Biochemist: Which surface does this minibinder cover on its target, a Porticoccaceae [ribosomal protein bS18]-alanine N-acetyltransferase?

The target is MTDTDLVTVTEIEQQVTPHPWNQKQFQQSLESSHHCWTLESDGEVIGYYLYSLVVGEAEILNIAVAPNHQGKGFGKQLLEHCLQQASQSAQMIFLEVRASNFPAIQLYLHSDFNQIGERRDYYRTAHGSEDALVMAKELGNAAEDYGWNQ

The starting binder is SFFREALRAVREGDVDALIDVLERALENGYDEEFPNRRVFARFFRGLIVRLYFSFRGKISKEAIEKLREIAEKIPDPRAETAKALLDRLEAAQ

In silico complex, binder last:
Amino acid sequence: MTDTDLVTVTEIEQQVTPHPWNQKQFQQSLESSHHCWTLESDGEVIGYYLYSLVVGEAEILNIAVAPNHQGKGFGKQLLEHCLQQASQSAQMIFLEVRASNFPAIQLYLHSDFNQIGERRDYYRTAHGSEDALVMAKELGNAAEDYGWNQ
Amino acid sequence: SFFREALRAVREGDVDALIDVLERALENGYDEEFPNRRVFARFFRGLIVRLYFSFRGKISKEAIEKLREIAEKIPDPRAETAKALLDRLEAAQ
């Protein structure tokens, strides 16, 4: 992800979440130690992810696919690339997801994420609030060494 | 460093060594790899997740209680997640 992507990334963000990041938040991530990537198809940005890395721990800050490209496997492709990048430097990766986002939860479970907790009333909705699921995955050979494979 | 010692202890499954390292980090202050309590909380949560998935049924109730005591000294949401996992770990014993 570069500065030239920010307008497009911000436009996608506004279409995929009720609480979008603004362009300044994406810019601040680019200026920080965050890992920021875009997915392009035919020269067009169609998705992105961002994660933070601190002391061998990655946390997915944002991951999205443009609405007209959803349901085509690009979310899985973004997540797989994210996990591959994070595994070079992190032993654990974390995310938070709306409890009602069943497609994303299924994608994460299929990628060997596990629910480790829940944050009550974390997200605001039109009908009040919604819980967040906290999910985690062990990365790299450390997980294989301890026999965590289900 | 505290970071390297703690990772070695988890890799070796030596929970008592892990507790000693974590207690020394809290007591003596942090090093260059742990510059503040929020960074320590992220690391602590990660360690507890690894214990929960990799060492369930292999950790004494005394060790779980000591890890809970460490979590109580960390005023951070990540320590609350770690405490919940420790409760599940204890219940699985």

Structural biologist: Mostly strands, with hydrophobic Val54, Met92, Phe94 and Ile116 among acidic Glu57, Glu59 and Glu138, plus Val55 in a loop. All structures and binding outcomes here are computed, not measured.

Biochemist: The binder's Ser54 grazes the target's Glu138, and its Ala84 has no regular partner. What happens to binding with Ser54Asn+Ala84Gln?

Structural biologist: It is predicted to rise, making this the running best. Asn54 hydrogen-bonds to Glu138 and Gln84 to the target's Glu118 backbone, though binder Arg88 loses a backbone bond. The longer amides probably reach partners more easily.

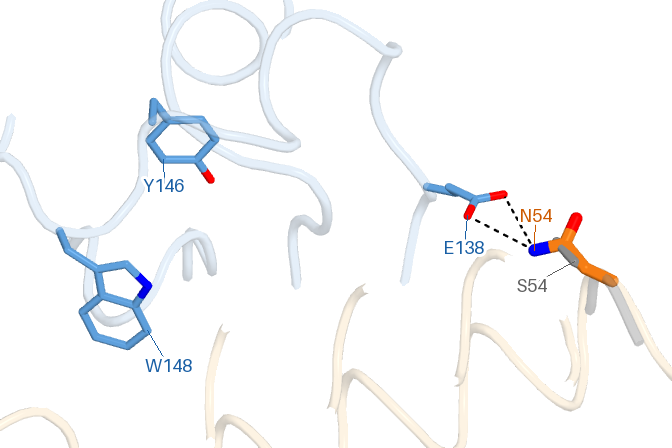
Ser54Asn near Glu138, with the old side chain gray, the new one orange and target residues blue. Only one of the repeated predictions is pictured each time, with dashes for its possible hydrogen bonds; the discussion ignores those that don't recur across predictions.

Biochemist: The binder's loop residue Phe34 rests against target Val55 and Trp148. Is Phe34Leu stronger or weaker?

Structural biologist: Stronger, by prediction, so it carries forward. Leu34 makes no lasting contact, leaving the gain unexplained.

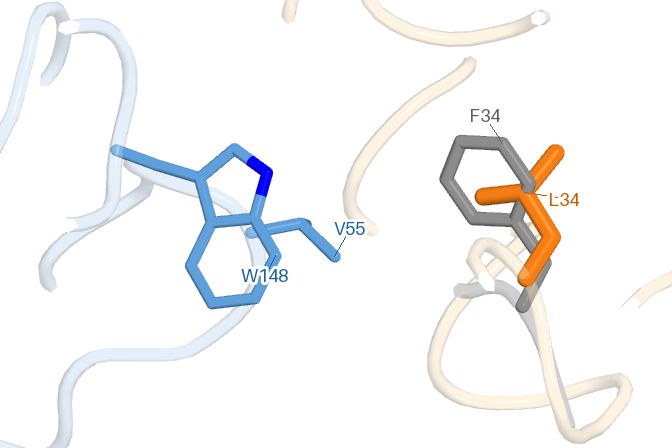
Phe34Leu beside target Val55 and Trp148.

Biochemist: In binder helix 3, Phe43 touches Val55, Arg45 meets Glu59 and Phe94, and Arg50 touches Met92. Does Phe43Asp+Arg45Gln+Arg50Val help or hurt?

Structural biologist: It is predicted to hurt badly, with no reliable binding arrangement. Losing a salt bridge and placing an acid against valine could both contribute.

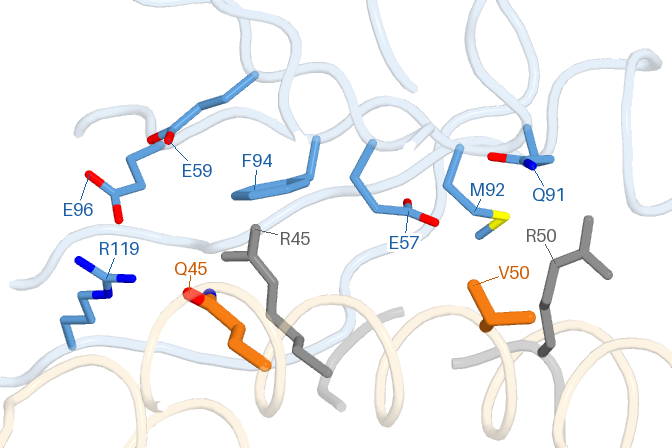
Arg50Val and Arg45Gln near target Glu59, Met92 and Phe94.

Biochemist: Binder Phe53 lies against Asn114, Ile116 and Glu138, and Thr81, in helix 5, against Ile116 and Val134. How does Phe53His+Thr81Lys alter the interaction?

Structural biologist: The modelled interaction is greatly diminished, and the binder's placement becomes uncertain. Both substitutions bring more polar groups to Ile116, which plausibly prefers hydrophobic cover.

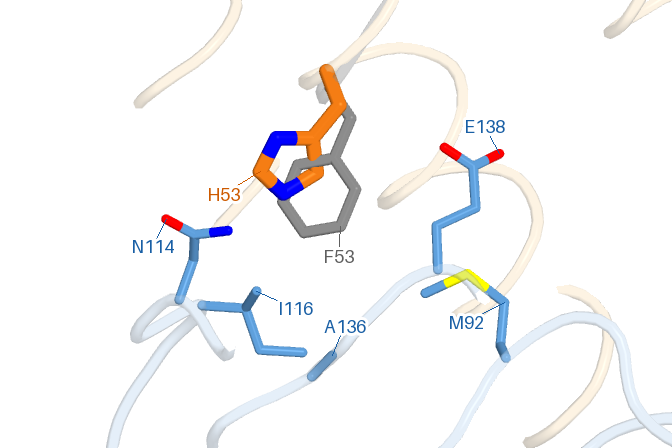
Phe53His laid onto the earlier design's pose, near target Asn114, Ile116 and Glu138.

Biochemist: Binder Arg11 brushes Glu144, while Arg42 touches Val54 and hydrogen-bonds to Ser52 and the Glu57 backbone. With Phe53 as before, does Arg11Tyr+Arg42Phe+Phe53Thr leave binding intact?

Structural biologist: No, predicted binding is severely impaired. Tyr11 reaches Ala143, Phe42 keeps only Val54, and Thr53 just skims Glu138. Uncovering Asn114 and Ile116 may matter, but no substitution is isolated.

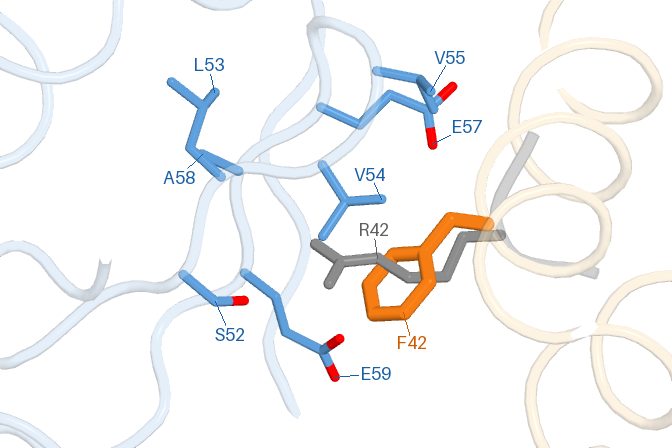
Arg42Phe near target Ser52, Val54 and Glu57.

Biochemist: Binder Phe3 contacts Val55 and Trp148, Arg11 still brushes Glu144, and Leu85 sits against Ile116. What is Phe3Leu+Arg11Tyr+Leu85Arg likely to do?

Structural biologist: Likely diminish binding sharply; no dependable complex emerges. I suspect the charge introduced against Ile116, though the other substitutions may contribute.

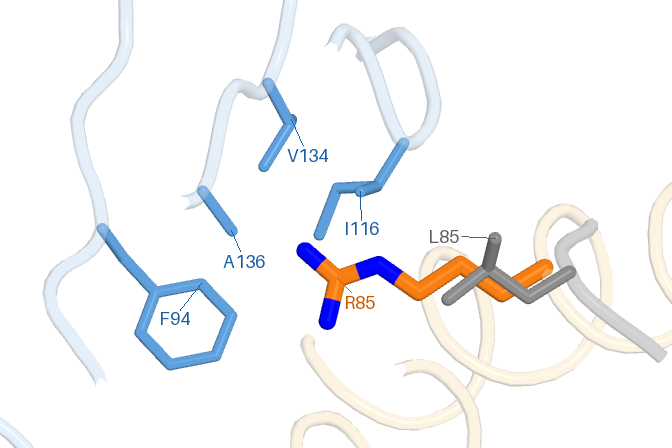
Leu85Arg laid onto the earlier design's pose, near target Ile116 and Val134.

Biochemist: Binder Phe3 still meets Val55 and Trp148, Arg11 skims Glu144, and Arg42 has its hydrogen bonds beside Val54. What happens with Phe3Lys+Arg11Lys+Arg42Ile?

Structural biologist: Binding likely goes up, and this becomes the running best. Lys3 only grazes Val55, Lys11 meets Gly147 and Trp148, and Ile42 fits against Val54 and Glu57. Binder Arg50 gains a salt bridge to Glu57, while Asn54 loses its Glu138 bond. Credit cannot be divided, but Phe3's ring and Arg42's hydrogen bonds appear dispensable.

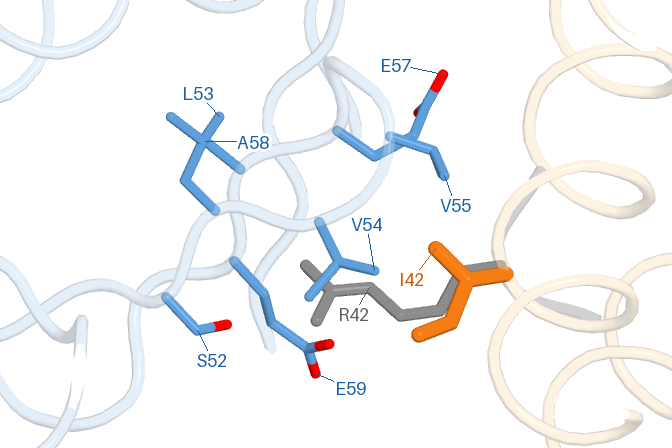
Arg42Ile near target Val54 and Glu57.

Biochemist: Pro77, in binder helix 5, lightly touches target Arg119. Is Pro77Glu stronger or weaker?

Structural biologist: Neither; predicted binding is about equal, and the running best stands. Glu77 forms a salt bridge with Arg119, but giving up contact with water may offset the attraction.

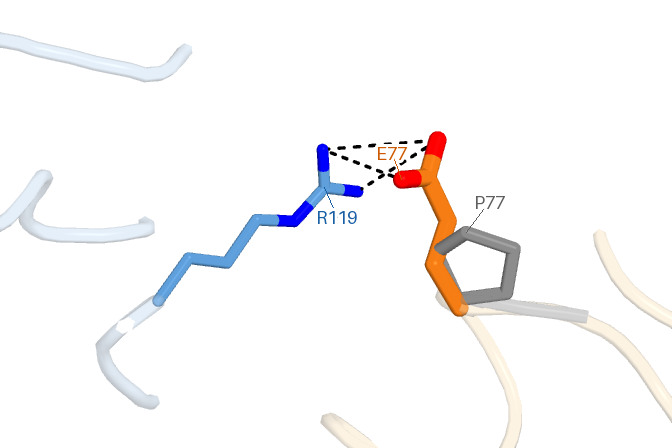
Pro77Glu beside target Arg119.

Biochemist: Binder Gly46 lies just within reach of Glu57, Met92 and Phe94, and Thr81 touches Ile116. Does Gly46Phe+Thr81Trp help or hurt?

Structural biologist: It hurts greatly in the prediction, which finds no convincing placement. Large rings probably lack room where these helices approach the strands.

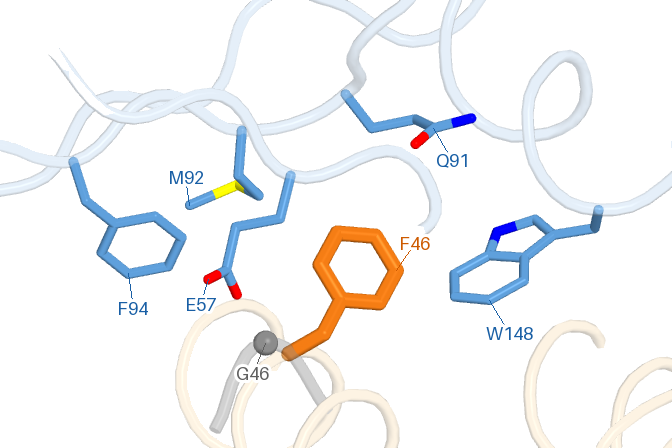
Gly46Phe near target Glu57, Met92 and Phe94.

Biochemist: Binder Phe43 covers Val55, and Val49 contacts Met92 and Phe94. How does Phe43Met+Val49Pro alter the interaction?

Structural biologist: The computed interaction is much diminished. Met43 retains Val55 and Pro49 keeps only Phe94; Arg50 loses its Glu57 bridge, though Asn54 regains Glu138. Proline, lacking a backbone NH, may distort helix 3.

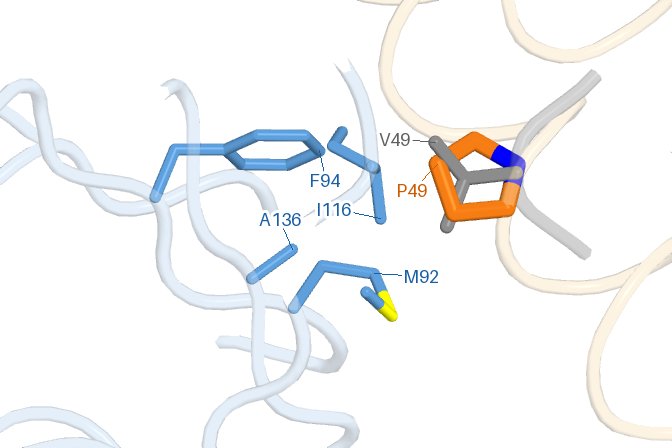
Val49Pro near target Met92 and Phe94.

Biochemist: Binder Arg45 meets Glu59 and Phe94, Arg50 meets Glu57 and Trp148, and Arg88 touches Ile116 and bonds to the Gln115 backbone. Does Arg45Tyr+Arg50Leu+Arg88Lys leave binding intact?

Structural biologist: No, predicted binding falls steeply, without a trustworthy arrangement. Neither tyrosine nor leucine can form the salt bridges to Glu59 and Glu57, which is a plausible cause.

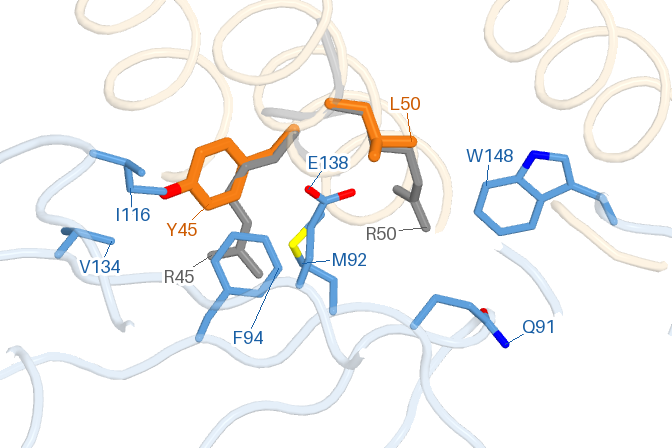
Arg50Leu and Arg45Tyr laid onto the earlier design's pose, near target Met92, Phe94 and Trp148.

Biochemist: Binder Leu34 grazes Val55, Arg50 pairs with Glu57 and touches Trp148, and Asn54 skims Glu138. What is Leu34Ile+Arg50Gly+Asn54Asp likely to do?

Structural biologist: Likely diminish binding. Ile34 still grazes Val55, Gly50 scarcely reaches Met92, and Asp54 sits near the equally negative Glu138. A lost bridge and added repulsion could explain it.

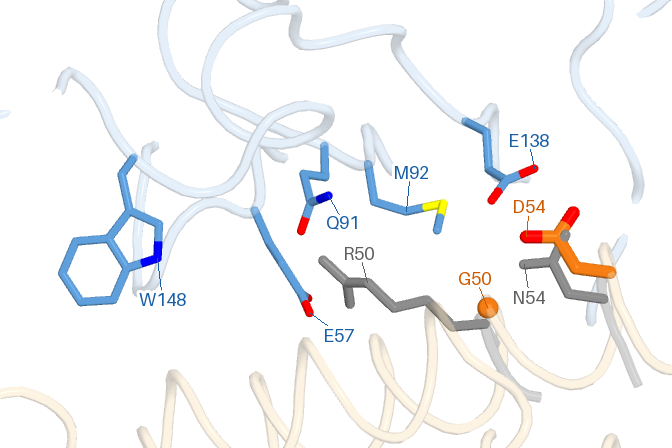
Arg50Gly and Asn54Asp near target Glu57, Met92 and Glu138.

Biochemist: Binder Lys11 touches Gly147 and Trp148, Phe53 covers Asn114, Ile116 and Glu138, and Arg88 holds Gln115 and Ile116. What happens with Lys11Asn+Phe53His+Arg88Ser?

Structural biologist: Binding likely goes down. Asn11 and Ser88 have no consistent partners, and His53 only brushes Asn114 and Glu138. The smaller side chains seem to leave Ile116 less covered.

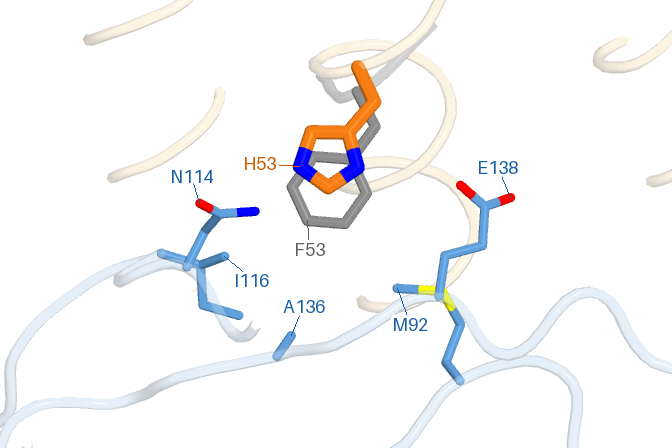
Phe53His near target Asn114, Ile116 and Glu138.

Biochemist: Binder Arg38 has no regular target contact, and Pro77 grazes Arg119. Is Arg38Glu+Pro77Glu stronger or weaker?

Structural biologist: About equal in the prediction, so neither is kept. Glu38 stays clear of the target, and Glu77 again bridges to Arg119 without evident benefit.

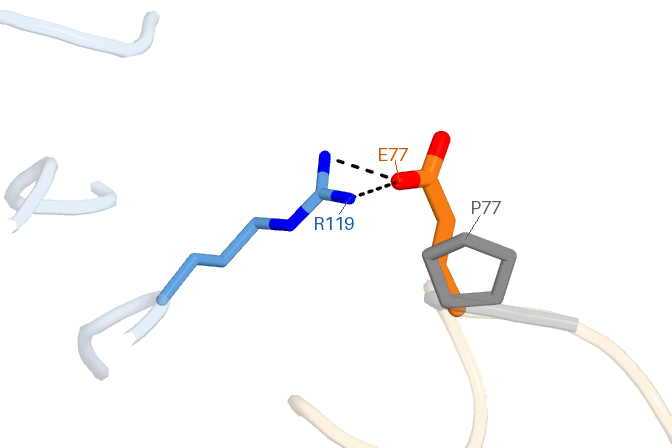
Pro77Glu next to target Arg119.

Biochemist: Binder Leu47 has no lasting contact, Val49 touches Met92 and Phe94, and Pro77 grazes Arg119. Does Leu47Gln+Val49Ala+Pro77Glu help or hurt?

Structural biologist: It is predicted to help and becomes the running best. Gln47 hydrogen-bonds to Glu57, Ala49 retains Phe94, and Glu77 pairs with Arg119. Asn54 regains Glu138, although Arg50 leaves Glu57 and Arg45 nears the positive Arg119. Since Pro77Glu alone changes little, the gain probably involves Gln47, Ala49 or both. Alanine also loses Met92, so the proline design's trouble probably lies elsewhere.

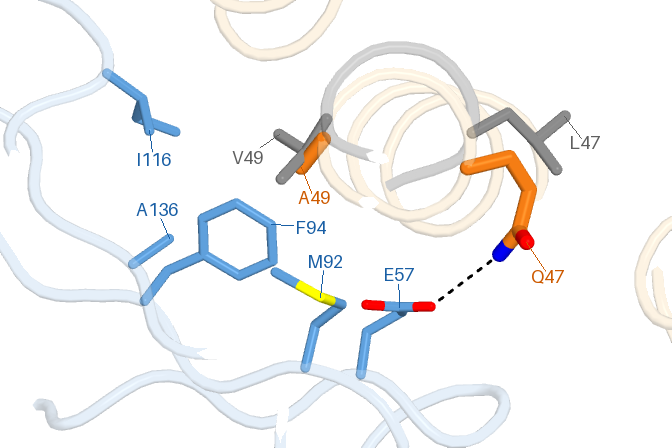
Val49Ala and Leu47Gln near target Glu57, Met92 and Phe94.

Biochemist: Which design is best overall?

Structural biologist: That one, with a confidently modelled interface and far better predicted binding than the start.

Its sequence is SFKREALRAVKEGDVDALIDVLERALENGYDEELPNRRVFAIFFRGQIARLYFNFRGKISKEAIEKLREIAEKIPDERAETAKQLLDRLEAAQ

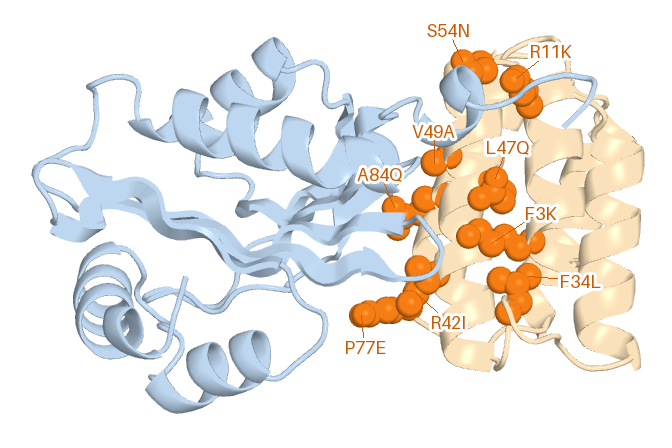
The final complex, with the target pale blue, the binder pale orange and side chains differing from the start as orange spheres.

Biochemist: What does this target want from a binder?

Structural biologist: The predictions favor hydrophobic cover from helices 3 and 5. Binder Val39, Ile42 and Phe43 cover target Val54 and Val55, small Ala49 meets Phe94, and Phe53 spreads across Met92, Asn114, Ile116 and Ala136 through Glu138. Binder Thr81, Leu85 and Arg88 surround Ile116.

Around that, they favor positive or amide partners for the target's acids: Arg45 for Glu59, Gln47 for Glu57, and Arg50 and Asn54 for Glu138. Gln84 and Arg88 supply hydrogen bonds to the target's backbone.

They disfavor designs that shrink Phe53, replace Arg45 or Arg50, put bulky rings at binder positions 46 and 81, charge positions 43, 81 or 85, put an acid at 54, or insert proline into helix 3. Those warnings all come from combined substitutions, so individual blame remains an inference.